Nanobody mutants against an archaeal flavodoxin-like domain-containing protein

The target is a flavodoxin-like domain-containing protein from Archaea.

Target sequence: MKILITYFSNTGNTEKVANAMKDALSDQEIDLFKAKEMNPQNLNNYDIVILGSGIYAGKINRSILDLMKRADQIPSKFILFNTHASLEHYQHSFKRVKKIISNAGAEVIGEWDCRGDNIGLPKEIIEQRLASLPPEERKKAEKSQKDLKGRPNNEDLNNAKKFITSIIK

Starting nanobody, the first reference: EVQLVESGGGVVQPGGSLRLSCAASGFIGSSVSMLWYRQAAGIERELIASISKSGSTTYVDSVKGRFTISRDNSENTMYLQMNSLRAEDTGLYYCAAYVLEGHRLRRYWGQGTLVTVSS

Backbone model:
């Protein structure tokens, strides 16, 4: 059984998760590539493809969507994951990719996510966004921002390993 | 050998109708899904409609309510009824089908049929 992990990672959060999953599957024939490095025609080399992306404005990176649009042969089984700073609007980020998968008659056999620190945003931008919220929403967002620091952490990465091994034995 | 053959393209006035057909042969049983793609000049080929083996359909927003995809599994034939055609519907229309081969879904393409919407 041949497995591909392919992903987009701007700040390294998604890459940390991808590497943790690869490490957990080290007893399998597994490749790990950035989505921008993938030739779409090489997806047919794999029995399972794991797609990962950071979430920006509720969306996965276009490189994942473009890969899926251009492939003529795909596996029948996919696994999806994302890393996200926000507690909202990440749950539909794979909608267009899921539509491609289902239109081909393939299946998403698992989906996973965790929080990823928004270390690429200046502190001033974060503070401006928080200050623009109504008081009740601001309190929730400030607590969420504090929780975000340092994530994905070791617990998150261990959970990613448990998830992927529970699907792929 | 798998073959997909489109027919029904042609020249039509804005607001007119066309029905495209796609006959599939060379595989045993039915495809998992059948699809219509459209390619306008200078643009990448885009999926516009799909239909599963069970008859479930999807459409892109630009064709919803105007185009209807259907399939006849006994004849391995798919259709696209195109109504209320617009100039922006002009392009090459490709039939495609996914067939399950082991652990892989392979997409086969037709050769395309030209639709021209002009006054």
């Amino acid at each position: 059984m041949k497995i591909l992990i392919t992903y987009f990672s701007n700040t390294g959060n998604t890459e940390k998760v991808a590497n943790a999953m690869k490490d957990a599957l080290s007893d399998q024939e597994i490749d790990l590539f950035k989505a921008k490095e993938m030739n779409p025609q090489n997806l047919n080399n794999y029995d399972i493809v794991i797609l990962g992306s950071g979430i920006y404005a509720g969306k996965i990176n276009r490189s994942i969507l473009d890969l899926m649009k251009r492939a003529d042969q795909i596996p029948s089984k996919f696994i999806l994951f994302n890393t996200h700073a926000s507690l909202e609007h990440y749950q539909h980020s794979f909608k267009r990719v899921k539509k491609i998968i289902s239109n081909a008659g393939a299946e998403v056999i698992g989906e996973w996510d965790c929080r990823g620190d928004n270390i690429g945003l200046p502190k001033e931008i974060i503070e401006q966004r928080l200050a623009s919220l109504p008081p009740e929403e601001r309190k929730k967002a400030e607590k969420s921002q504090k929780d975000l620091k340092g994530r994905p952490n070791n617990e998150d990465l261990n959970n990613a390993k448990k998830f992927i091994t529970s699907i792929i034995k | 050998e798998v073959q997909l053959v489109e027919s029904g393209g042609g020249v039509v006035q804005p607001g007119g109708s066309l029905r495209l057909s796609c006959a599939a042969s060379g595989f045993i049983g039915s495809s998992v899904s059948m699809l219509w793609y459209r390619q306008a000049a200078g643009i990448e080929r885009e999926l516009i409609a799909s239909i599963s083996k069970s008859g479930s359909t999807t459409y892109v927003d630009s064709v919803k309510g105007r185009f209807t995809i259907s399939r006849d599994n006994s004849e391995n034939t798919m259709y696209l009824q195109m109504n209320s055609l617009r100039a922006e519907d002009t392009g090459l229309y490709y039939c495609a089908a996914y067939v399950l081969e082991g652990h892989r879904l392979r997409r086969y393409w037709g050769q395309g049929t030209l639709v021209t919407v002009s006054s």

All structures and effects on binding are computed by a model rather than measured.

The first mutant carries V32→N in CDR1, where valine rests against target G105. Predicted affinity is about the same, and the reference stays. The asparagine finds no steady partner, and framework W109 loses its hydrogen bond to target D72, so neither original contact seems essential here.

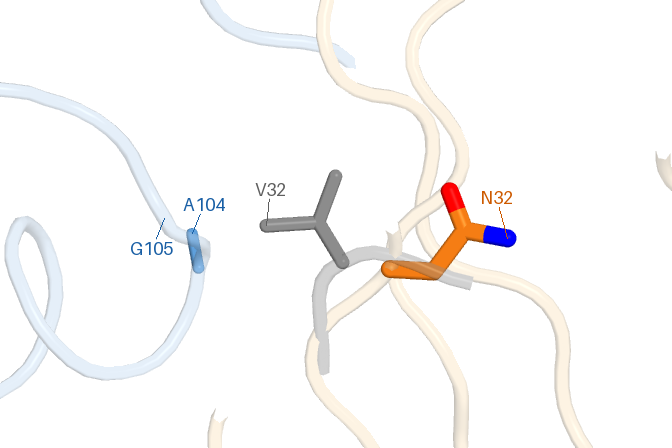
V32→N near target A104 and G105, with the old side chain gray, the new one orange and target residues blue. Each close-up shows one of several predicted models, with close polar atoms joined by dashes; the text goes by what most predictions agree on, which may be fewer bonds.

L105→I changes a CDR3 leucine that pairs backbones with target strand residue I74 and touches target S76, G105 and A106. Predicted affinity is higher, making this the reference. Isoleucine keeps the pairing and trades target G105 for A104. Binder Y98 gains contact with target N103 while binder S50 and T58 lose contacts there, and binder R107 reaches the backbone of target K69. The β-branched side chain may seat the loop better.

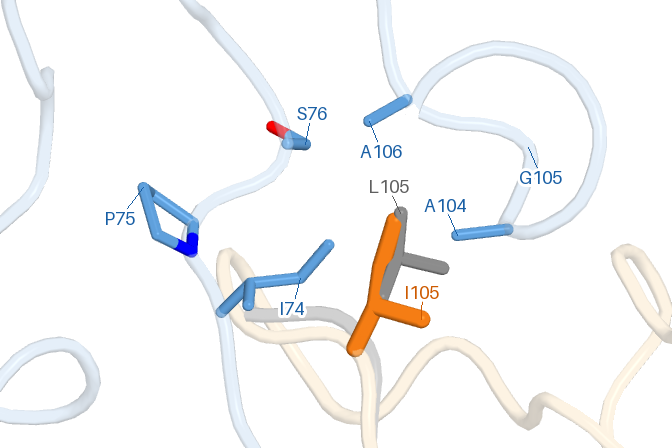
L105→I among target I74, S76, A104 and A106.

R104→Y and R107→N replace two CDR3 arginines, which form salt bridges with target D47 and D72, respectively, and hydrogen-bond to the target backbone. By the model, this mutant is far less likely to bind. It cannot be placed reliably on the target. Losing charges that complement the aspartates is a plausible cause, though the mutations cannot be separated.

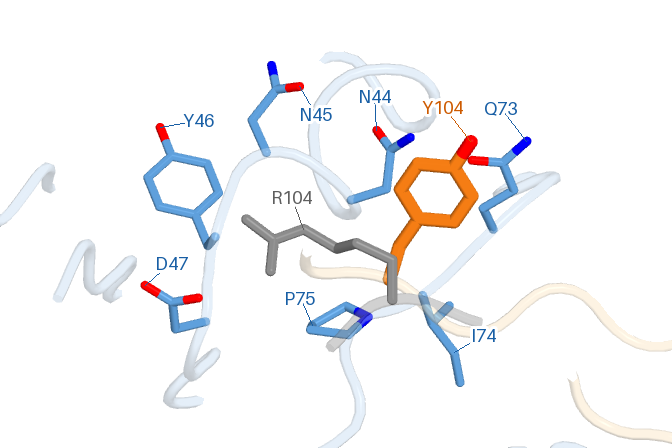
R104→Y near target N44, Y46 and D47.

R106→T removes a CDR3 arginine lying against target Q73, while R107→K replaces the one bonded to target K69, A71 and D72. Predicted affinity is far lower, and no dependable complex emerges. Lysine keeps the charge, so arginine's forked hydrogen-bonding group may matter, or the loss may come from binder position 106.

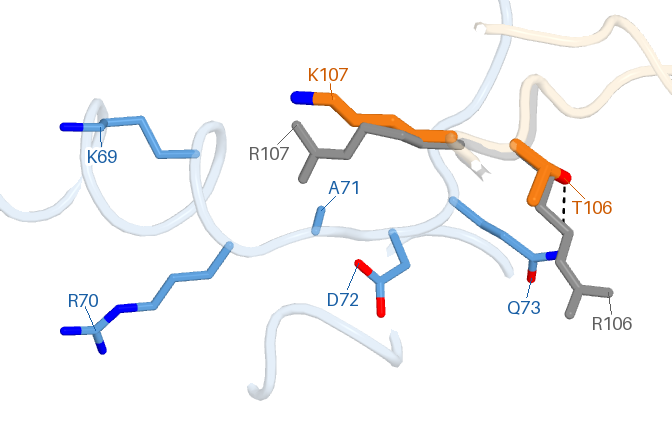
R106→T and R107→K near target K69, A71, D72 and Q73.

H103→T and R104→W alter CDR3, where histidine grazes target P75 and S76 and arginine engages target N44, Y46 and D47. The pair is expected to make little difference and is not kept. Threonine only brushes target S76, and tryptophan touches only target N44. The salt bridge from binder position 104 therefore looks dispensable.

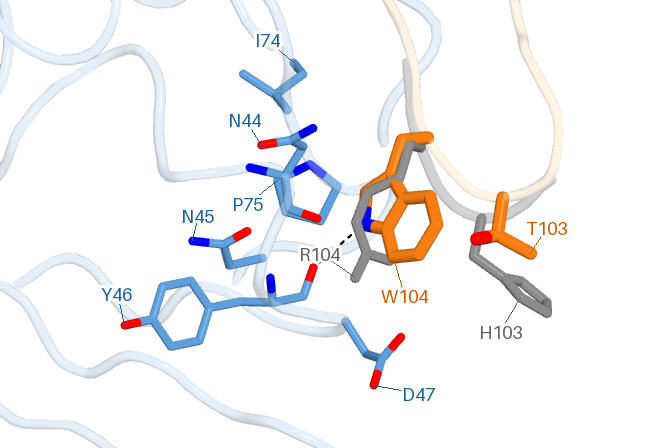
H103→T and R104→W near target N44, D47 and P75.

I105→V shortens the side chain touching target S76, A104 and A106, and R106→H changes the one on target Q73. Together they are expected to hurt. Valine keeps the backbone pairing but loses target A106, while histidine still meets target Q73. Either thinner packing or the missing arginine could be responsible.

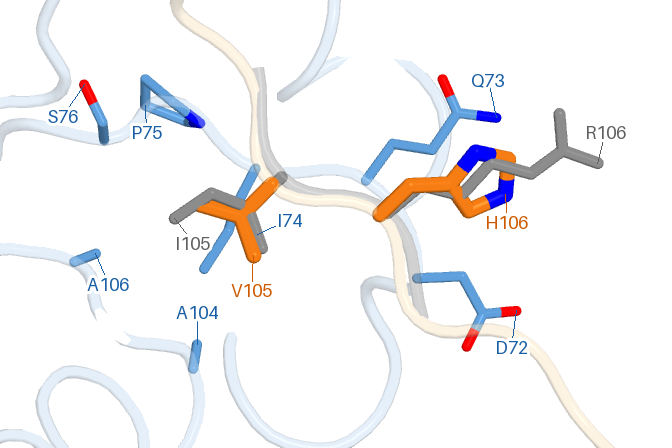
I105→V and R106→H near target Q73, I74, S76 and A106.

L35→H changes a CDR1 leucine just within reach of target N103, and R104→H replaces the arginine bridging to target D47. The model rates this mutant less likely to bind. Binder H35 settles against target N103, which loses its hydrogen bond from CDR2 S50. Binder H104 keeps the bonds to the backbone of target N44 and Y46 but drops the salt bridge. Since tryptophan dropped it without evident cost, suspicion leans toward H35.

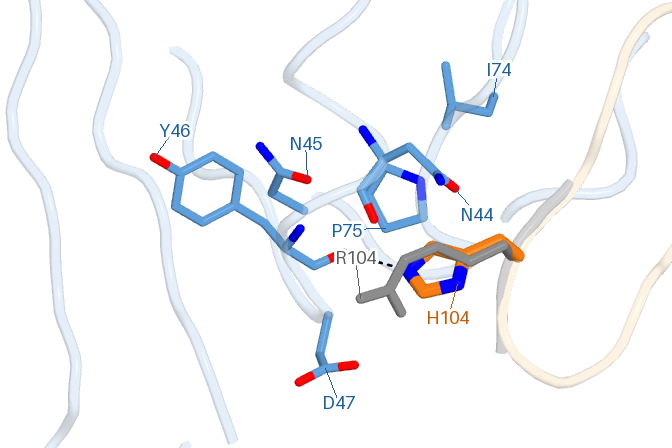
R104→H near target N44, Y46, D47 and P75.

L35→Y enlarges the residue skirting target N103, and I105→A trims the one against target S76, A104 and A106. Predicted affinity falls sharply. The model finds no convincing placement, so contacts cannot distinguish crowding by tyrosine from lost isoleucine packing.

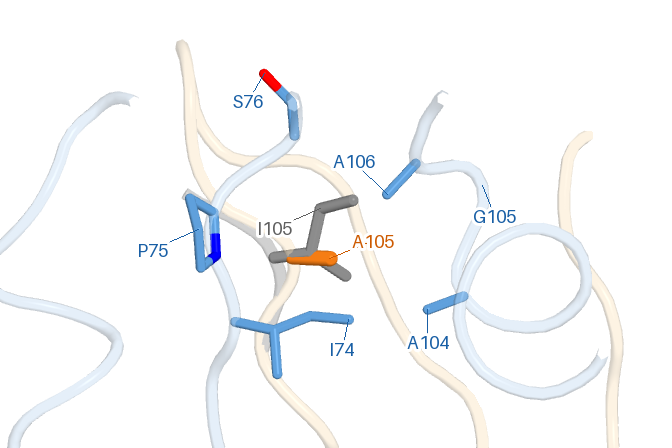
I105→A near target I74, S76, A104 and A106.

R107→H alone replaces the arginine that bridges to target D72 and bonds to the backbone of target K69 and A71. It is expected to hurt severely, and the binding geometry becomes uncertain. Histidine is shorter and mostly neutral, which suggests that this site needs arginine's reach, charge or both.

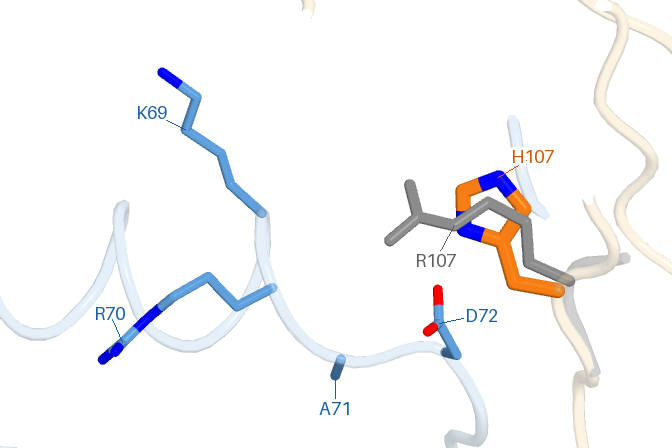
R107→H, overlaid on the reference pose, near target K69, A71 and D72.

I105→F and R107→Y put aromatic rings in place of the isoleucine beside target S76 and A104 and the arginine on target D72. Binding is far less likely, by the model. There is no trustworthy structure to inspect. Losing R107 could be enough to explain this, leaving phenylalanine's effect unknown.

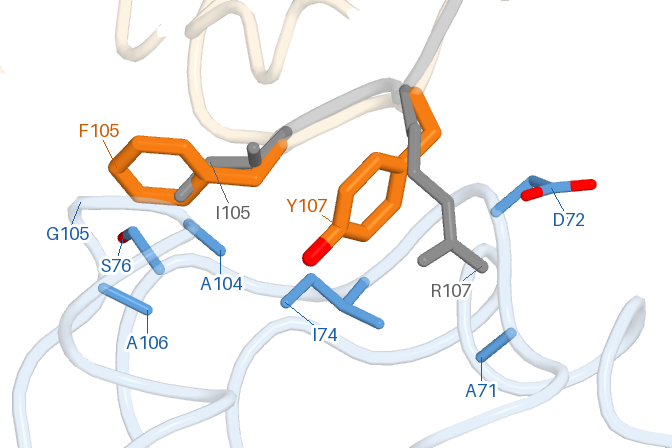
I105→F and R107→Y, overlaid on the reference pose, near target D72, I74 and A104.

V32→N is next combined with Y98→W in CDR3. In the reference, valine has no stable partner and tyrosine lies against target helix residues N103 and A104. Predicted affinity is much higher, and both mutations join I105 in the new reference. Asparagine hydrogen-bonds to the backbone of target A104, while tryptophan keeps tyrosine's contacts and adds target I74. The larger ring plausibly helps by spanning helix and strand. V32→N alone was neutral in the starting design, which points to tryptophan or to cooperation between the two.

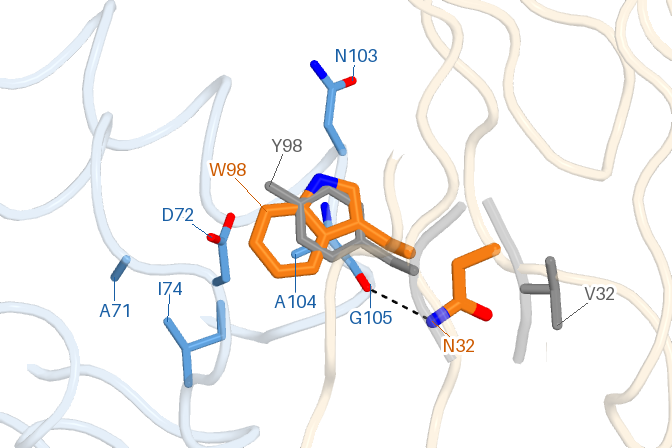
V32→N and Y98→W near target I74, N103, A104 and G105.

L35→R puts a charge where leucine now rests on target N103, and I105→M replaces the branched residue touching target S76, A104 and A106. The combination is expected to hurt badly. Arginine hardly meets target N103, methionine shifts away from target S76, and binder N32 loses its bond to target A104. Disturbed CDR1 packing is a possible reason, though either mutation could cause it.

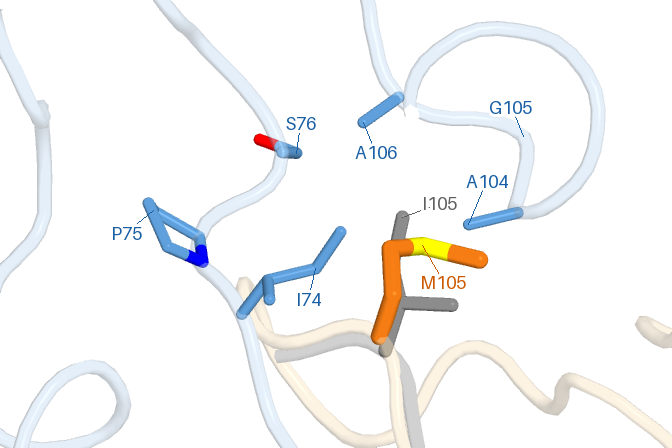
I105→M near target I74, S76, A104 and A106.

I105→V, now alone, takes a carbon from the side chain contacting target S76, A104 and A106. Predicted affinity is essentially unchanged, so the reference stands. Valine keeps the backbone pairing and lies against target I74 and A104. Bulk here seems unnecessary, hinting that R106→H caused the earlier pair's decline, although the background differs.

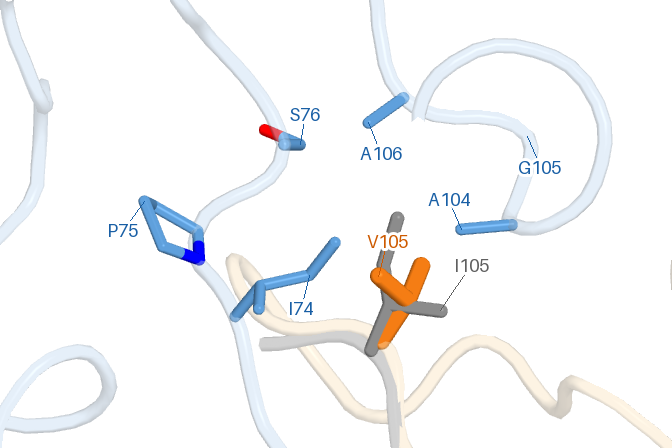
I105→V near target I74, S76 and A104.

R104→I removes the arginine bonded to target N44, Y46 and D47, while I105→A cuts back the side chain on target S76, A104 and A106. This mutant is more likely to bind, by the model, and becomes the reference. Binder I104 touches target N44, and binder A105 retains target A104 and the backbone pairing. Binder S33 gains hydrogen bonds to target N103, and binder W98 reaches target D72. Smaller residues may let the loops settle closer, but similar gains accompanied the neutral I105→V, so the contacts explain this only partly.

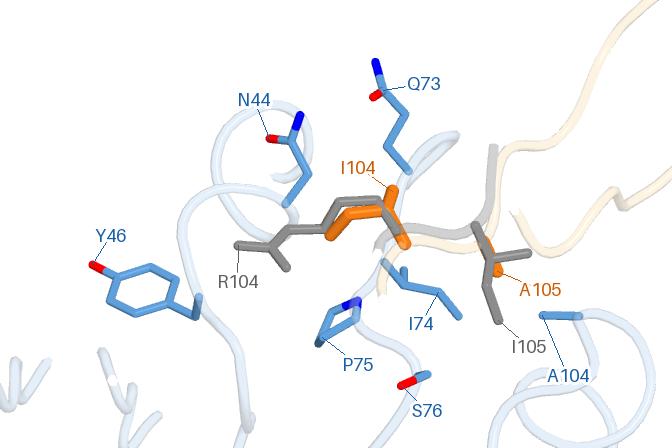
R104→I and I105→A near target N44, I74 and A104.

N32→W and W98→F replace the asparagine bonded to target A104 and the tryptophan spanning target D72, I74, N103 and A104. Predicted affinity is much lower. Binder W32 touches only target G105, binder F98 touches only target A104, and binder S33 loses hydrogen bonds to target N103. Both the lost polar contacts and the smaller ring at position 98 may contribute.

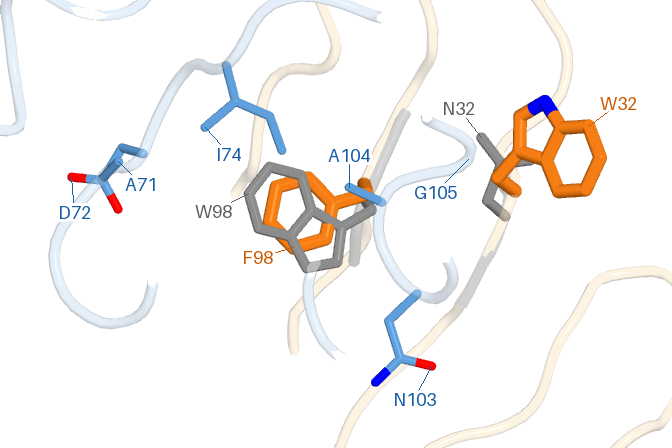
N32→W and W98→F near target I74, N103, A104 and G105.

N32→R with W98→F changes the same two residues, both in contact with target A104. The model makes binding far less likely. Arginine lies on target G105 without asparagine's hydrogen bond, phenylalanine misses target D72 and I74, and binder S33 again loses bonds. W98→F is common to both mutants, but so is the removal of N32, so neither takes sole blame.

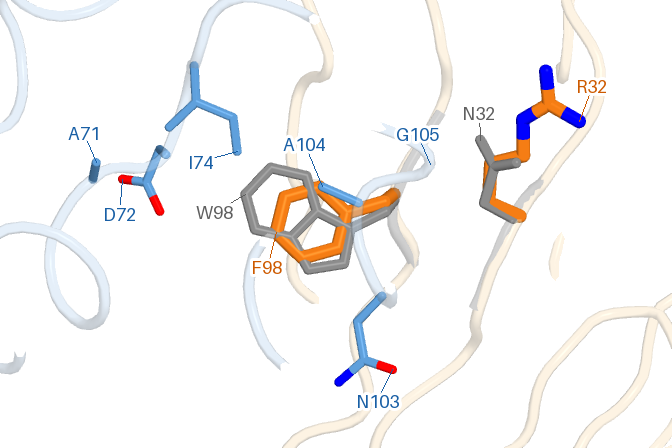
N32→R and W98→F near target D72, I74, N103 and G105.

The best design overall carries V32→N, Y98→W, R104→I and L105→A, and its predicted affinity is far higher than that of the starting nanobody.

Final sequence: EVQLVESGGGVVQPGGSLRLSCAASGFIGSSNSMLWYRQAAGIERELIASISKSGSTTYVDSVKGRFTISRDNSENTMYLQMNSLRAEDTGLYYCAAWVLEGHIARRYWGQGTLVTVSS

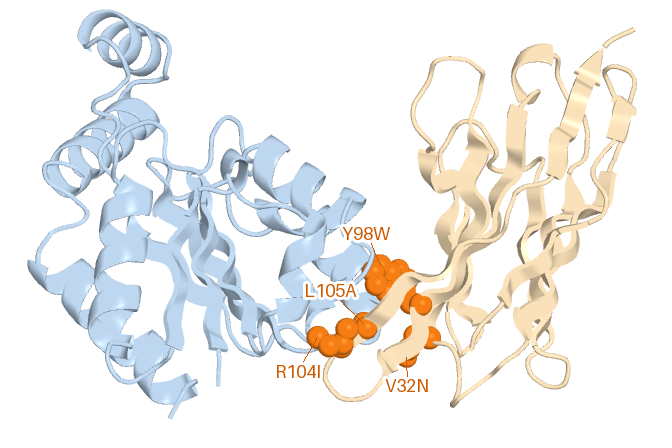
The final complex, with the target pale blue, the binder pale orange and side chains that differ from the start as orange spheres.

The predictions favor a binder whose CDR3 backbone pairs with target D72, I74 and S76 while CDR1 holds the helix end at target N103 and A104. The clearest side-chain preference is arginine at binder position 107, bridging to target D72 and bonding to nearby backbone. They also favor binder W98 and N32 together, a broad ring across helix and strand and a small polar partner for the target backbone, with binder S33 bonding to target N103.

In that setting, binder position 105 can be as small as alanine, at least alongside I104, and position 104 needs no charge. Binder R106, on target Q73, and L35, near target N103, are safest retained, although neither was changed alone. The predictions argue against replacing R107, putting large or polar residues at position 35, and giving up N32 and W98 together.